The starting design is a 79-residue minibinder that lays two helices against bacterial 7,8-dihydroneopterin aldolase, at a site made of strands, loops and some helix.

Target sequence: MRDQPLDEIQIRDLLLRCVIGINDWERDIKQDVLINVTLYADLSAACASDHITDTIDYFTLCERISAHVEGSEHLLVEAMAEHLAGLCLEDPRVVRCRVSVEKPGALRFAQSVGVAIHRSRD

Starting binder sequence: QSKKEAEQELKKELDDLYKDHRKELKQALKDFIEDMKKAGKGDEKARRTIRQAFQRRVRTLLQQYLRAIYKAFQKFYSQ

This is the structural model for those sequences.
């Protein structure tokens, strides 16, 4: 049990628009950010019961992520990712998370630029 | 071309691409809802096919949008 890998909940390719970046020109335009989240948890109760209360409310989490990002003006994708990781860990059933935030097209000669961070409850 | 003009052009282009993308997504959702209504409750094969077609259309729209965003930035950086 302790040595078994955790189950995963994935929010993939959540595309949102916001103000993001350190350049003056970035402070009054909206850019896309592409967000990927993995929640690591023991989902065995929900898998057995088929009851919504036995799983993490990832629909509400997605809404909270969207609301934060769309209302934010972070300078750094690192700061955005940190805030999103905090949201992921609010449910105590989430053991750890991986949050990535990318800016599509924002770096010349690259498809995107961004960060991925890992945060644990412990 | 001045830096301010390039920045305003980028802003306008990104905003216009977003508006067009939203419009395409709204139409895709509308078509999906209509198709599901026409397929009826008991035809699970048709409903599954309609769902899969909608998912493919949304993925295609996203891919087209991100490519256009990339091109807009490439134009901006080339100035």
């Amino acid at each position: 049990m302790r040595d078994q890998p955790l189950d995963e909940i994935q929010i993939r390719d959540l595309l949102l628009r916001c103000v993001i970046g350190i350049n003056d020109w970035e402070r009054d335009i909206k850019q896309d950010v592409l967000i990927n989240v993995t929640l690591y948890a023991d989902l065995s109760a929900a898998c057995a019961s088929d009851h919504i209360t036995d799983t993490i409310d990832y629909f509400t989490l997605c809404e909270r992520i969207s609301a934060h990002v769309e209302g934010s003006e972070h300078l750094l994708v690192e700061a955005m990712a940190e805030h999103l990781a905090g949201l992921c860990l609010e449910d105590p059933r989430v053991v750890r998370c991986r949050v990535s935030v990318e800016k599509p097209g924002a770096l010349r000669f690259a498809q995107s630029v961004g960060v991925a961070i890992h945060r644990s409850r412990d | 071309q001045s830096k301010k003009e390039a920045e305003q052009e980028l802003k306008k282009e990104l905003d216009d691409l977003y508006k067009d993308h939203r419009k395409e997504l709204k139409q895709a959702l509308k078509d999906f809802i209509e198709d599901m209504k026409k397929a009826g409750k008991g035809d699970e094969k048709a409903r599954r096919t309609i769902r899969q077609a909608f998912q493919r259309r949304v993925r295609t729209l996203l891919q087209q949008y991100l490519r256009a965003i990339y091109k807009a930035f490439q134009k901006f950086y080339s100035q």

On the binder's first helix, Glu7 and Leu10 rest against target Trp25, and Lys11 against target Ile29. Binder Asp15 forms a salt bridge with target Arg17, which binder Tyr18 also touches. On the second helix, Tyr65 lies against target Leu15 and hydrogen-bonds to target Asp32, while Leu66 meets target Pro104 and Tyr70 meets target Gln111. Further along, binder Phe73, Phe76 and Tyr77 form an aromatic cluster facing target Trp25, Gln31 and the loop from Gly105 to Arg108.

All binding outcomes here are calculated from predicted structures, so neither comes from measurement. Each mutant is made from the best design so far, called the parent, and compared with it.

F73Y adds a hydroxyl to a second-helix ring that contacts target Trp25, Gln31, Gly105 and Ala106. Predicted binding is stronger, and the mutant becomes the parent. Tyr73 stays against Gly105 and Ala106 and hydrogen-bonds to Gln31, though it leaves Trp25. Elsewhere, binder Ile69 gains contact with target Asp32, and binder Tyr77 loses its packing against Ala106. The benefit probably comes from giving the Gln31 amide a polar partner while keeping a flat ring on the loop.

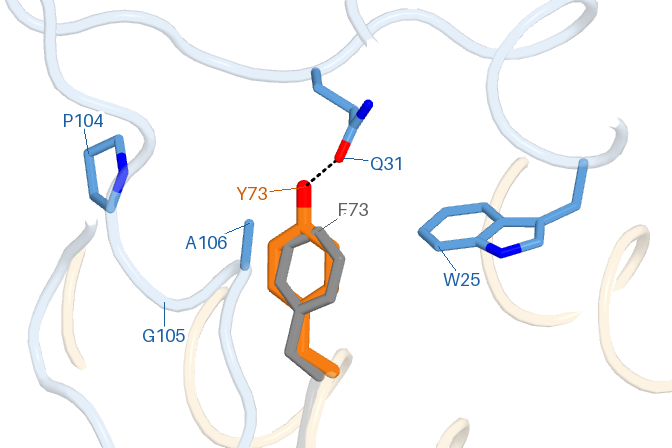
F73Y is shown with the old side chain in gray, the new one in orange, and target Trp25, Gln31, Pro104, Gly105 and Ala106 in blue. Only one of the repeated predictions is pictured each time, with dashes for its possible hydrogen bonds; a bond that most other predictions lack is treated as absent in the text.

Y73I puts a branched aliphatic side chain in place of the tyrosine that bonds to target Gln31 and covers Gly105 and Ala106. The calculation strongly disfavors it. Ile73 only grazes target Gln31, Pro104 and Gly105, and binder Ile69 loses Asp32. Binder Tyr70 and Gln74 pick up contacts with Gly105, but these apparently cannot replace the reach and hydrogen bond of the tyrosine.

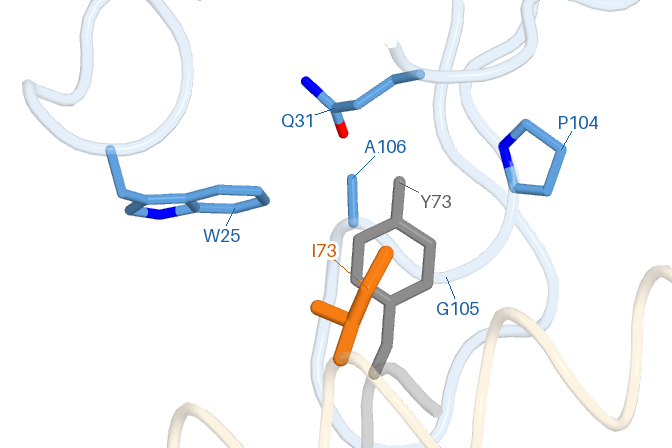
Y73I is shown with target Trp25, Gln31 and Pro104 to Ala106.

L62E places an acid on the second helix, where the leucine only brushes target Leu15. Predicted binding is about the same, and the parent stays. Glu62 finds no lasting partner, while binder Leu66 gains target Leu15 and binder Ile69 loses target Asp32. The position seems too peripheral for this substitution to matter much.

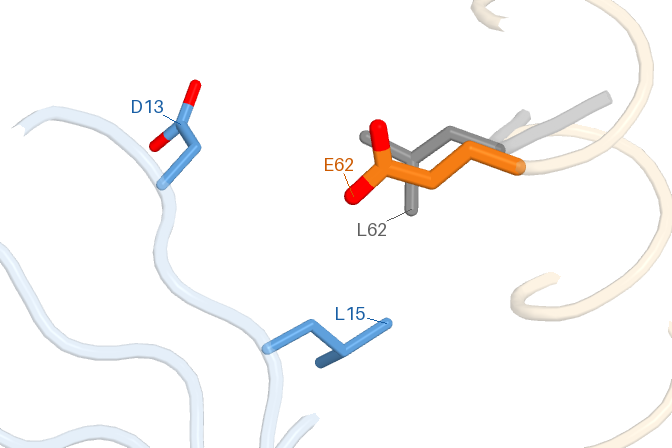
L62E is shown near target Asp13 and Leu15.

Near the end of the second helix, Y77E replaces a tyrosine that hydrogen-bonds to the backbone of target Ala106 and leans on target Arg108. This substitution is expected to reduce affinity. Glu77 still touches Arg108, but it loses the hydrogen bond and forms no salt bridge. A charge opposite to the arginine's appears to be a poor trade for the ring.

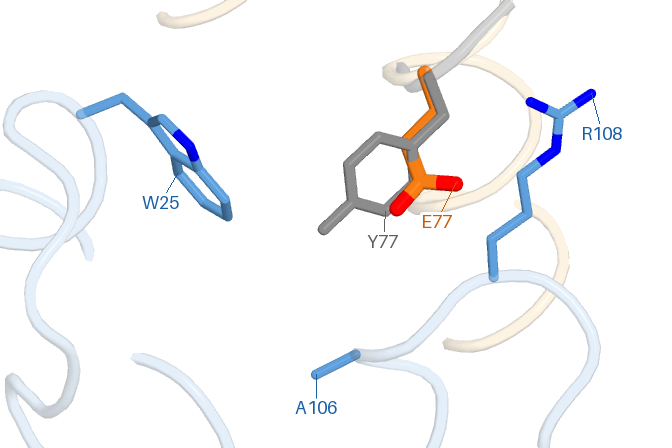
Y77E is shown with target Trp25, Ala106 and Arg108.

Y77Q offers a neutral amide to the same tyrosine's partners, target Ala106 and Arg108. The mutant underperforms in silico. Gln77 keeps both the backbone hydrogen bond and the Arg108 contact, and binder Tyr70 gains target Gly105. Since the bond survives, the broad surface of the ring is probably what is missed.

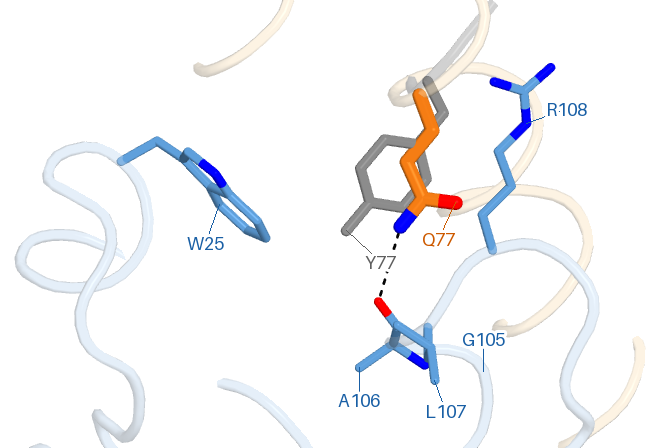
Y77Q is shown beside target Trp25 and Gly105 to Arg108.

With Y77D, a short acid takes over from the tyrosine at target Ala106 and Arg108. The predicted effect is negative. Asp77 hardly reaches Arg108 and makes no bond to Ala106, which suggests that it is too small and polar to cover this part of the loop.

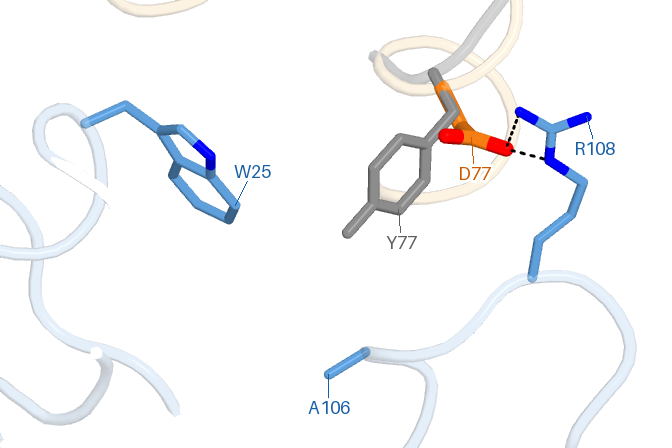
Y77D is shown with target Trp25, Ala106 and Arg108.

Y77F removes only the hydroxyl from the tyrosine that bonds to target Ala106 and rests on Arg108. The calculation favors this mutant, which becomes the parent and carries F73Y/Y77F. Phe77 nestles against target Trp25, Ala106, Leu107 and Arg108, and binder Tyr73 also gains Trp25. With no hydroxyl to satisfy, the ring can probably settle into broader nonpolar contact that is worth more than the lost hydrogen bond.

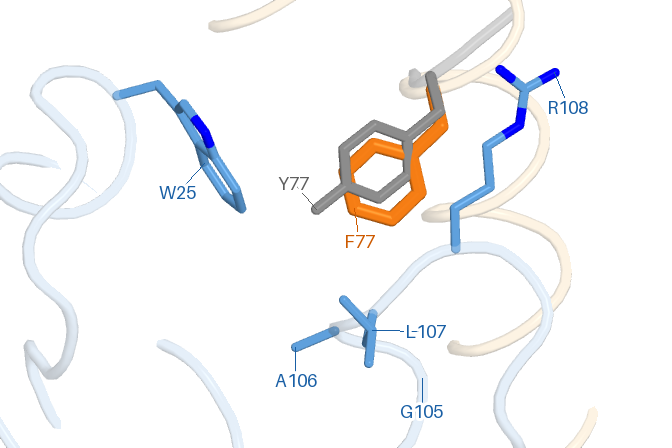
Y77F is shown among target Trp25 and Gly105 to Arg108.

F77L exchanges the ring touching target Trp25, Ala106, Leu107 and Arg108 for a smaller hydrophobic group. Predicted binding is weaker. Leu77 retains only Leu107 and Arg108, although binder Gln74 gains hydrogen bonds to the backbone of target Gly105 and Phe109. Hydrophobicity alone seems insufficient to match phenylalanine, whose flat face spans more of the site.

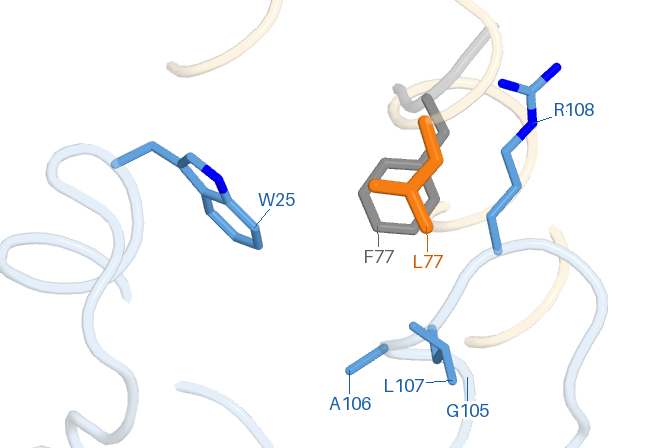
F77L is shown with target Trp25 and Gly105 to Arg108.

Y65H alters the second-helix tyrosine that lies across target strand residues Leu15 and Asp32 and hydrogen-bonds to the latter. The mutant outperforms the parent in silico, so Y65H/F73Y/Y77F is carried forward. His65 keeps the Leu15 contact and the hydrogen bond but no longer presses against Asp32. A smaller polar ring may serve the carboxylate without crowding it, though no new contact accounts for the gain.

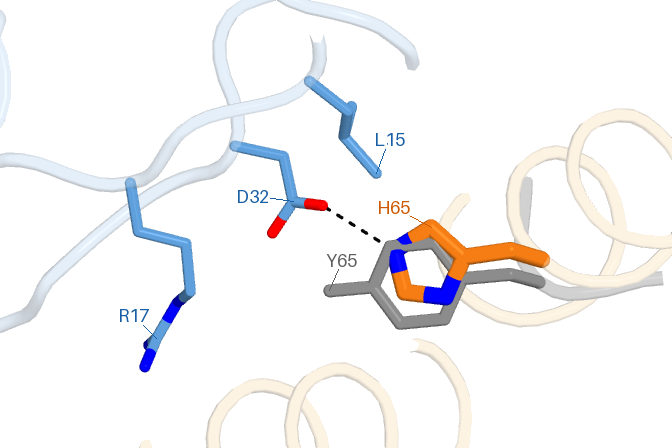
Y65H is shown with target Leu15, Arg17 and Asp32.

On the first helix, Y18F takes the hydroxyl off a ring that rests on target Arg17. The predicted effect is neutral, and Tyr18 is retained. Phe18 keeps Arg17 and adds target Leu15. The hydroxyl appears dispensable, and the extra contact brings no clear benefit.

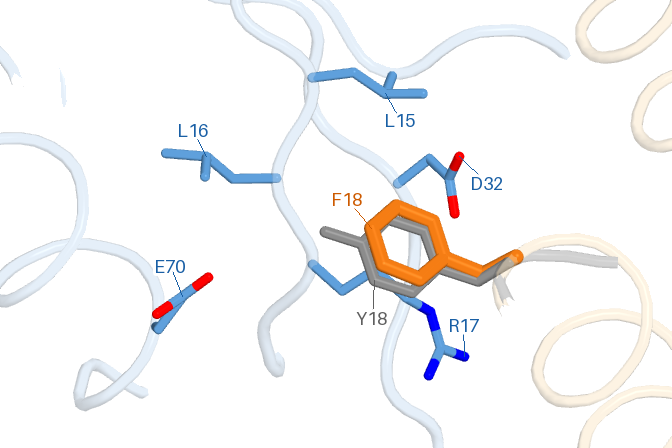
Y18F is shown near target Leu15, Leu16, Arg17, Asp32 and Glu70.

H65F sets a nonpolar ring where the histidine touches target Leu15 and bonds to Asp32. It is disfavored by the calculation. Phe65 contacts both residues but cannot make the hydrogen bond, and binder Ile69 loses Asp32. Tyrosine and histidine can both donate a hydrogen bond here, so the likely cost is covering a carboxylate without giving it a partner.

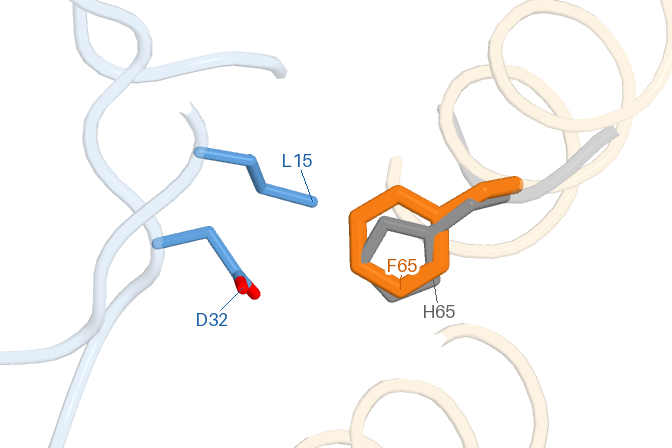
H65F is shown with target Leu15 and Asp32.

H21Y enlarges a first-helix residue that just skims target Leu15. Expected affinity is essentially unchanged, leaving the parent in place. Tyr21 makes fuller contact with Leu15, but as at binder position 18, more contact with this leucine seems to add little.

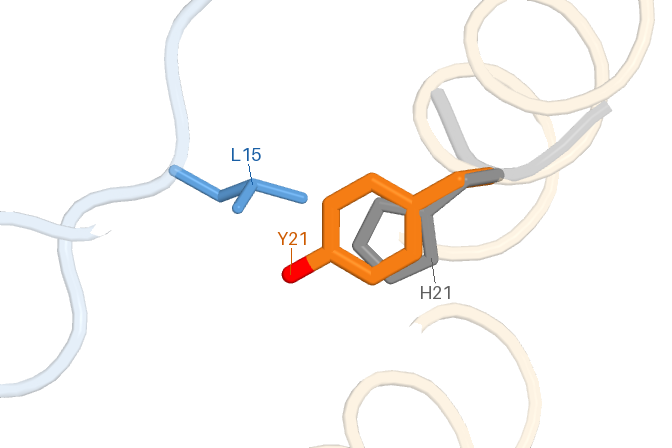
H21Y is shown next to target Leu15.

I69R introduces a long, positively charged side chain where the second-helix isoleucine sits against target Asp32 and Pro104. Predicted binding is much weaker. Arg69 forms a salt bridge with Asp32 but gives up Pro104. The spot probably suits a compact hydrophobic residue, and the ion pair may not repay the cost of fitting a bulky charged group into the interface and stripping away its water.

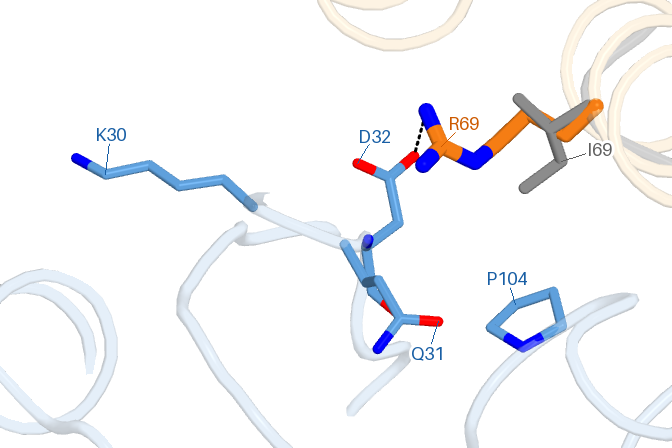
I69R is shown with target Lys30, Gln31, Asp32 and Pro104.

R59K swaps one basic residue for another at a second-helix position with no persistent target contact. The calculation finds little difference, and Arg59 stays. Lys59 is likewise out of contact, as might be expected of a conservative substitution away from the interface.

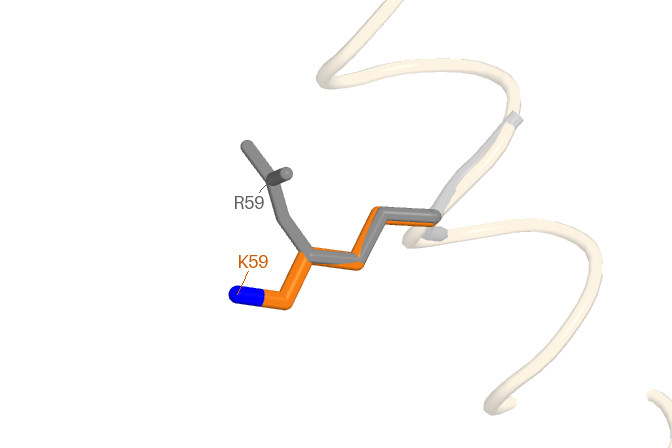
R59K is shown with no target residue close enough to be drawn.

E7R reverses the charge of a first-helix residue lying against target Trp25. The mutant performs about as well as the parent in silico and is not adopted. Arg7 keeps Trp25 and also touches target Asp24, without a salt bridge. The sign of the charge seems unimportant here.

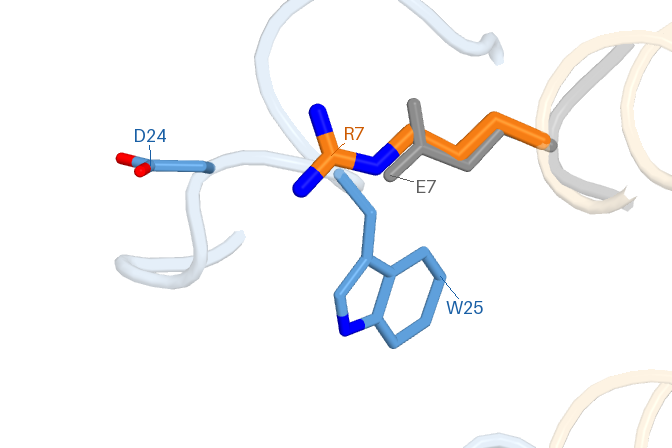
E7R is shown with target Asp24 and Trp25.

E7Q neutralizes the same glutamate on target Trp25 while preserving its length. Predicted binding holds level, so Glu7 remains. Gln7 also rests on Trp25, which suggests that the contact relies on the methylene groups shared by glutamate, arginine and glutamine.

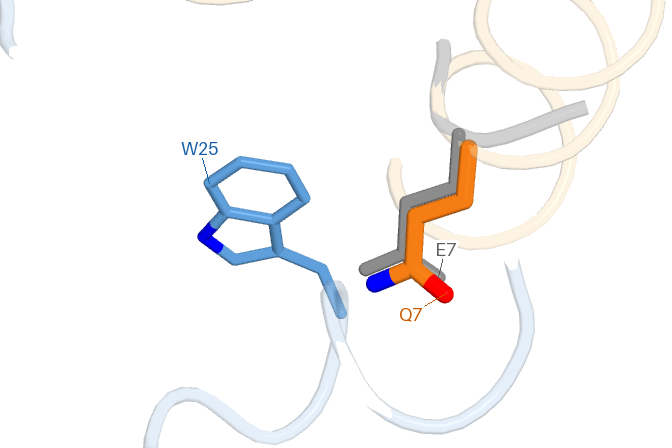
E7Q is shown beside target Trp25.

Y73I is now made in the parent carrying His65 and Phe77, where Tyr73 contacts target Trp25, Gly105 and Ala106 and bonds to Gln31. The predicted effect is strongly negative. Ile73 touches only Gly105. Binder Tyr70 gains target Ala110, and binder Gln74 bonds to the backbone of target Gly105 and Leu107. In both backgrounds, new contacts from neighbors seem unable to make up for the tyrosine.

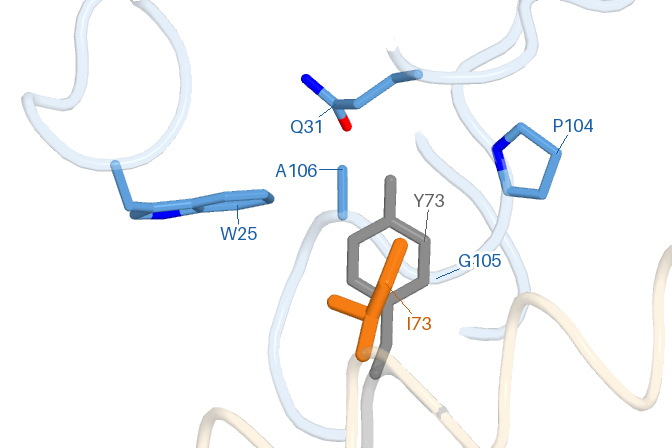
Y73I is shown with target Trp25, Gln31, Pro104, Gly105 and Ala106.

Q74A trims a second-helix glutamine that makes only glancing contact with target Arg108 and Phe109. No appreciable change in affinity is expected, and the parent is kept. Ala74 has no stable contact with the target. Although Gln74 bonds to the loop in several other mutants, it appears to contribute little in this parent.

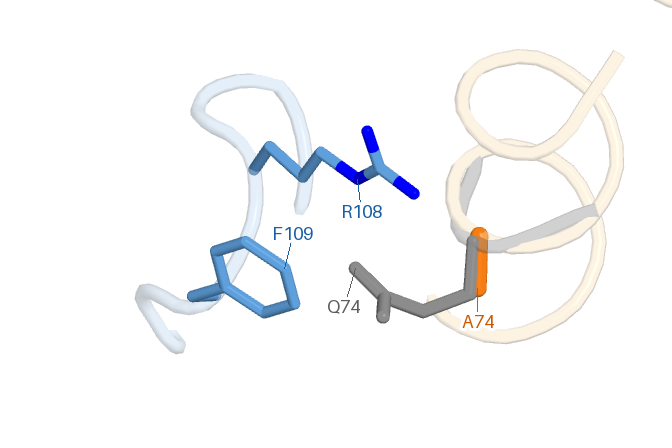
Q74A is shown near target Arg108 and Phe109.

Y73N puts a small amide in place of the ring that meets target Trp25, Gly105 and Ala106 and bonds to Gln31. It is expected to reduce affinity sharply. Asn73 touches Gly105 and bonds to the backbone of target Pro104, but loses the other partners. Binder Tyr70 and Gln74 gain loop contacts, while binder Ile69 loses target Asp32. A different hydrogen bond apparently cannot stand in for a ring that covers the loop and reaches Gln31.

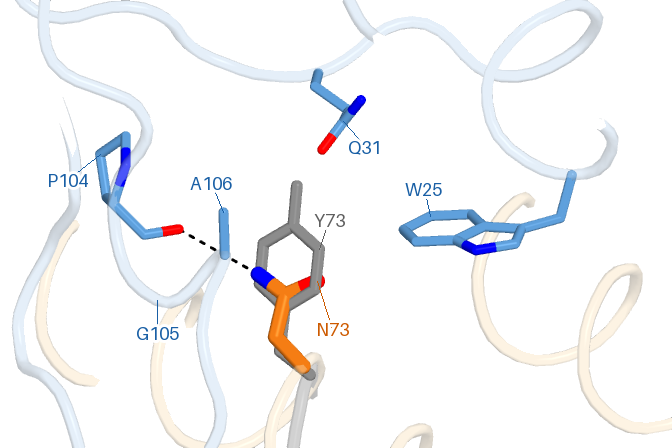
Y73N is shown with target Trp25, Gln31 and Pro104 to Ala106.

The best design overall is Y65H/F73Y/Y77F. Its predicted binding is much stronger than that of the starting design, and its interface is modelled with confidence.

Final binder sequence: QSKKEAEQELKKELDDLYKDHRKELKQALKDFIEDMKKAGKGDEKARRTIRQAFQRRVRTLLQQHLRAIYKAYQKFFSQ

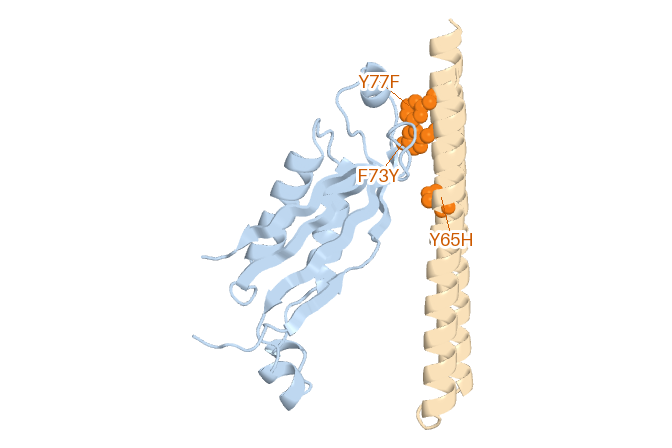
The whole final complex is shown with the target in pale blue, the binder in pale orange, and the Y65H/F73Y/Y77F side chains as orange spheres.

Against this target, the predictions favor an interface carried by binder positions 65, 69, 73 and 77, along one face of the second helix. Position 73 does best with tyrosine, whose ring meets target Trp25, Gly105 and Ala106 while its hydroxyl reaches Gln31. Position 77 does best with phenylalanine against target Ala106, Leu107 and Arg108; its contact with Trp25 does not persist in the final model. Position 69 suits a compact hydrophobic residue such as isoleucine against target Asp32 and Pro104. Position 65 suits a small hydrogen-bonding ring, histidine, that touches target Leu15 and pairs with Asp32.

Around this core, the model retains the salt bridge from binder Asp15 to target Arg17, along with the packing of binder Leu10, Lys11, Leu66 and Phe76, though no mutant tests these. The substitutions tried at binder positions 7, 18, 21, 59, 62 and 74 make little computed difference.

The predictions argue most strongly against losing the ring at 73 or placing arginine at 69. They also disfavor acidic, amide or smaller aliphatic side chains at 77, and a ring with no hydrogen-bond donor at 65. Polar contacts appear to help when they come with good packing, and are disfavored when they come at its expense.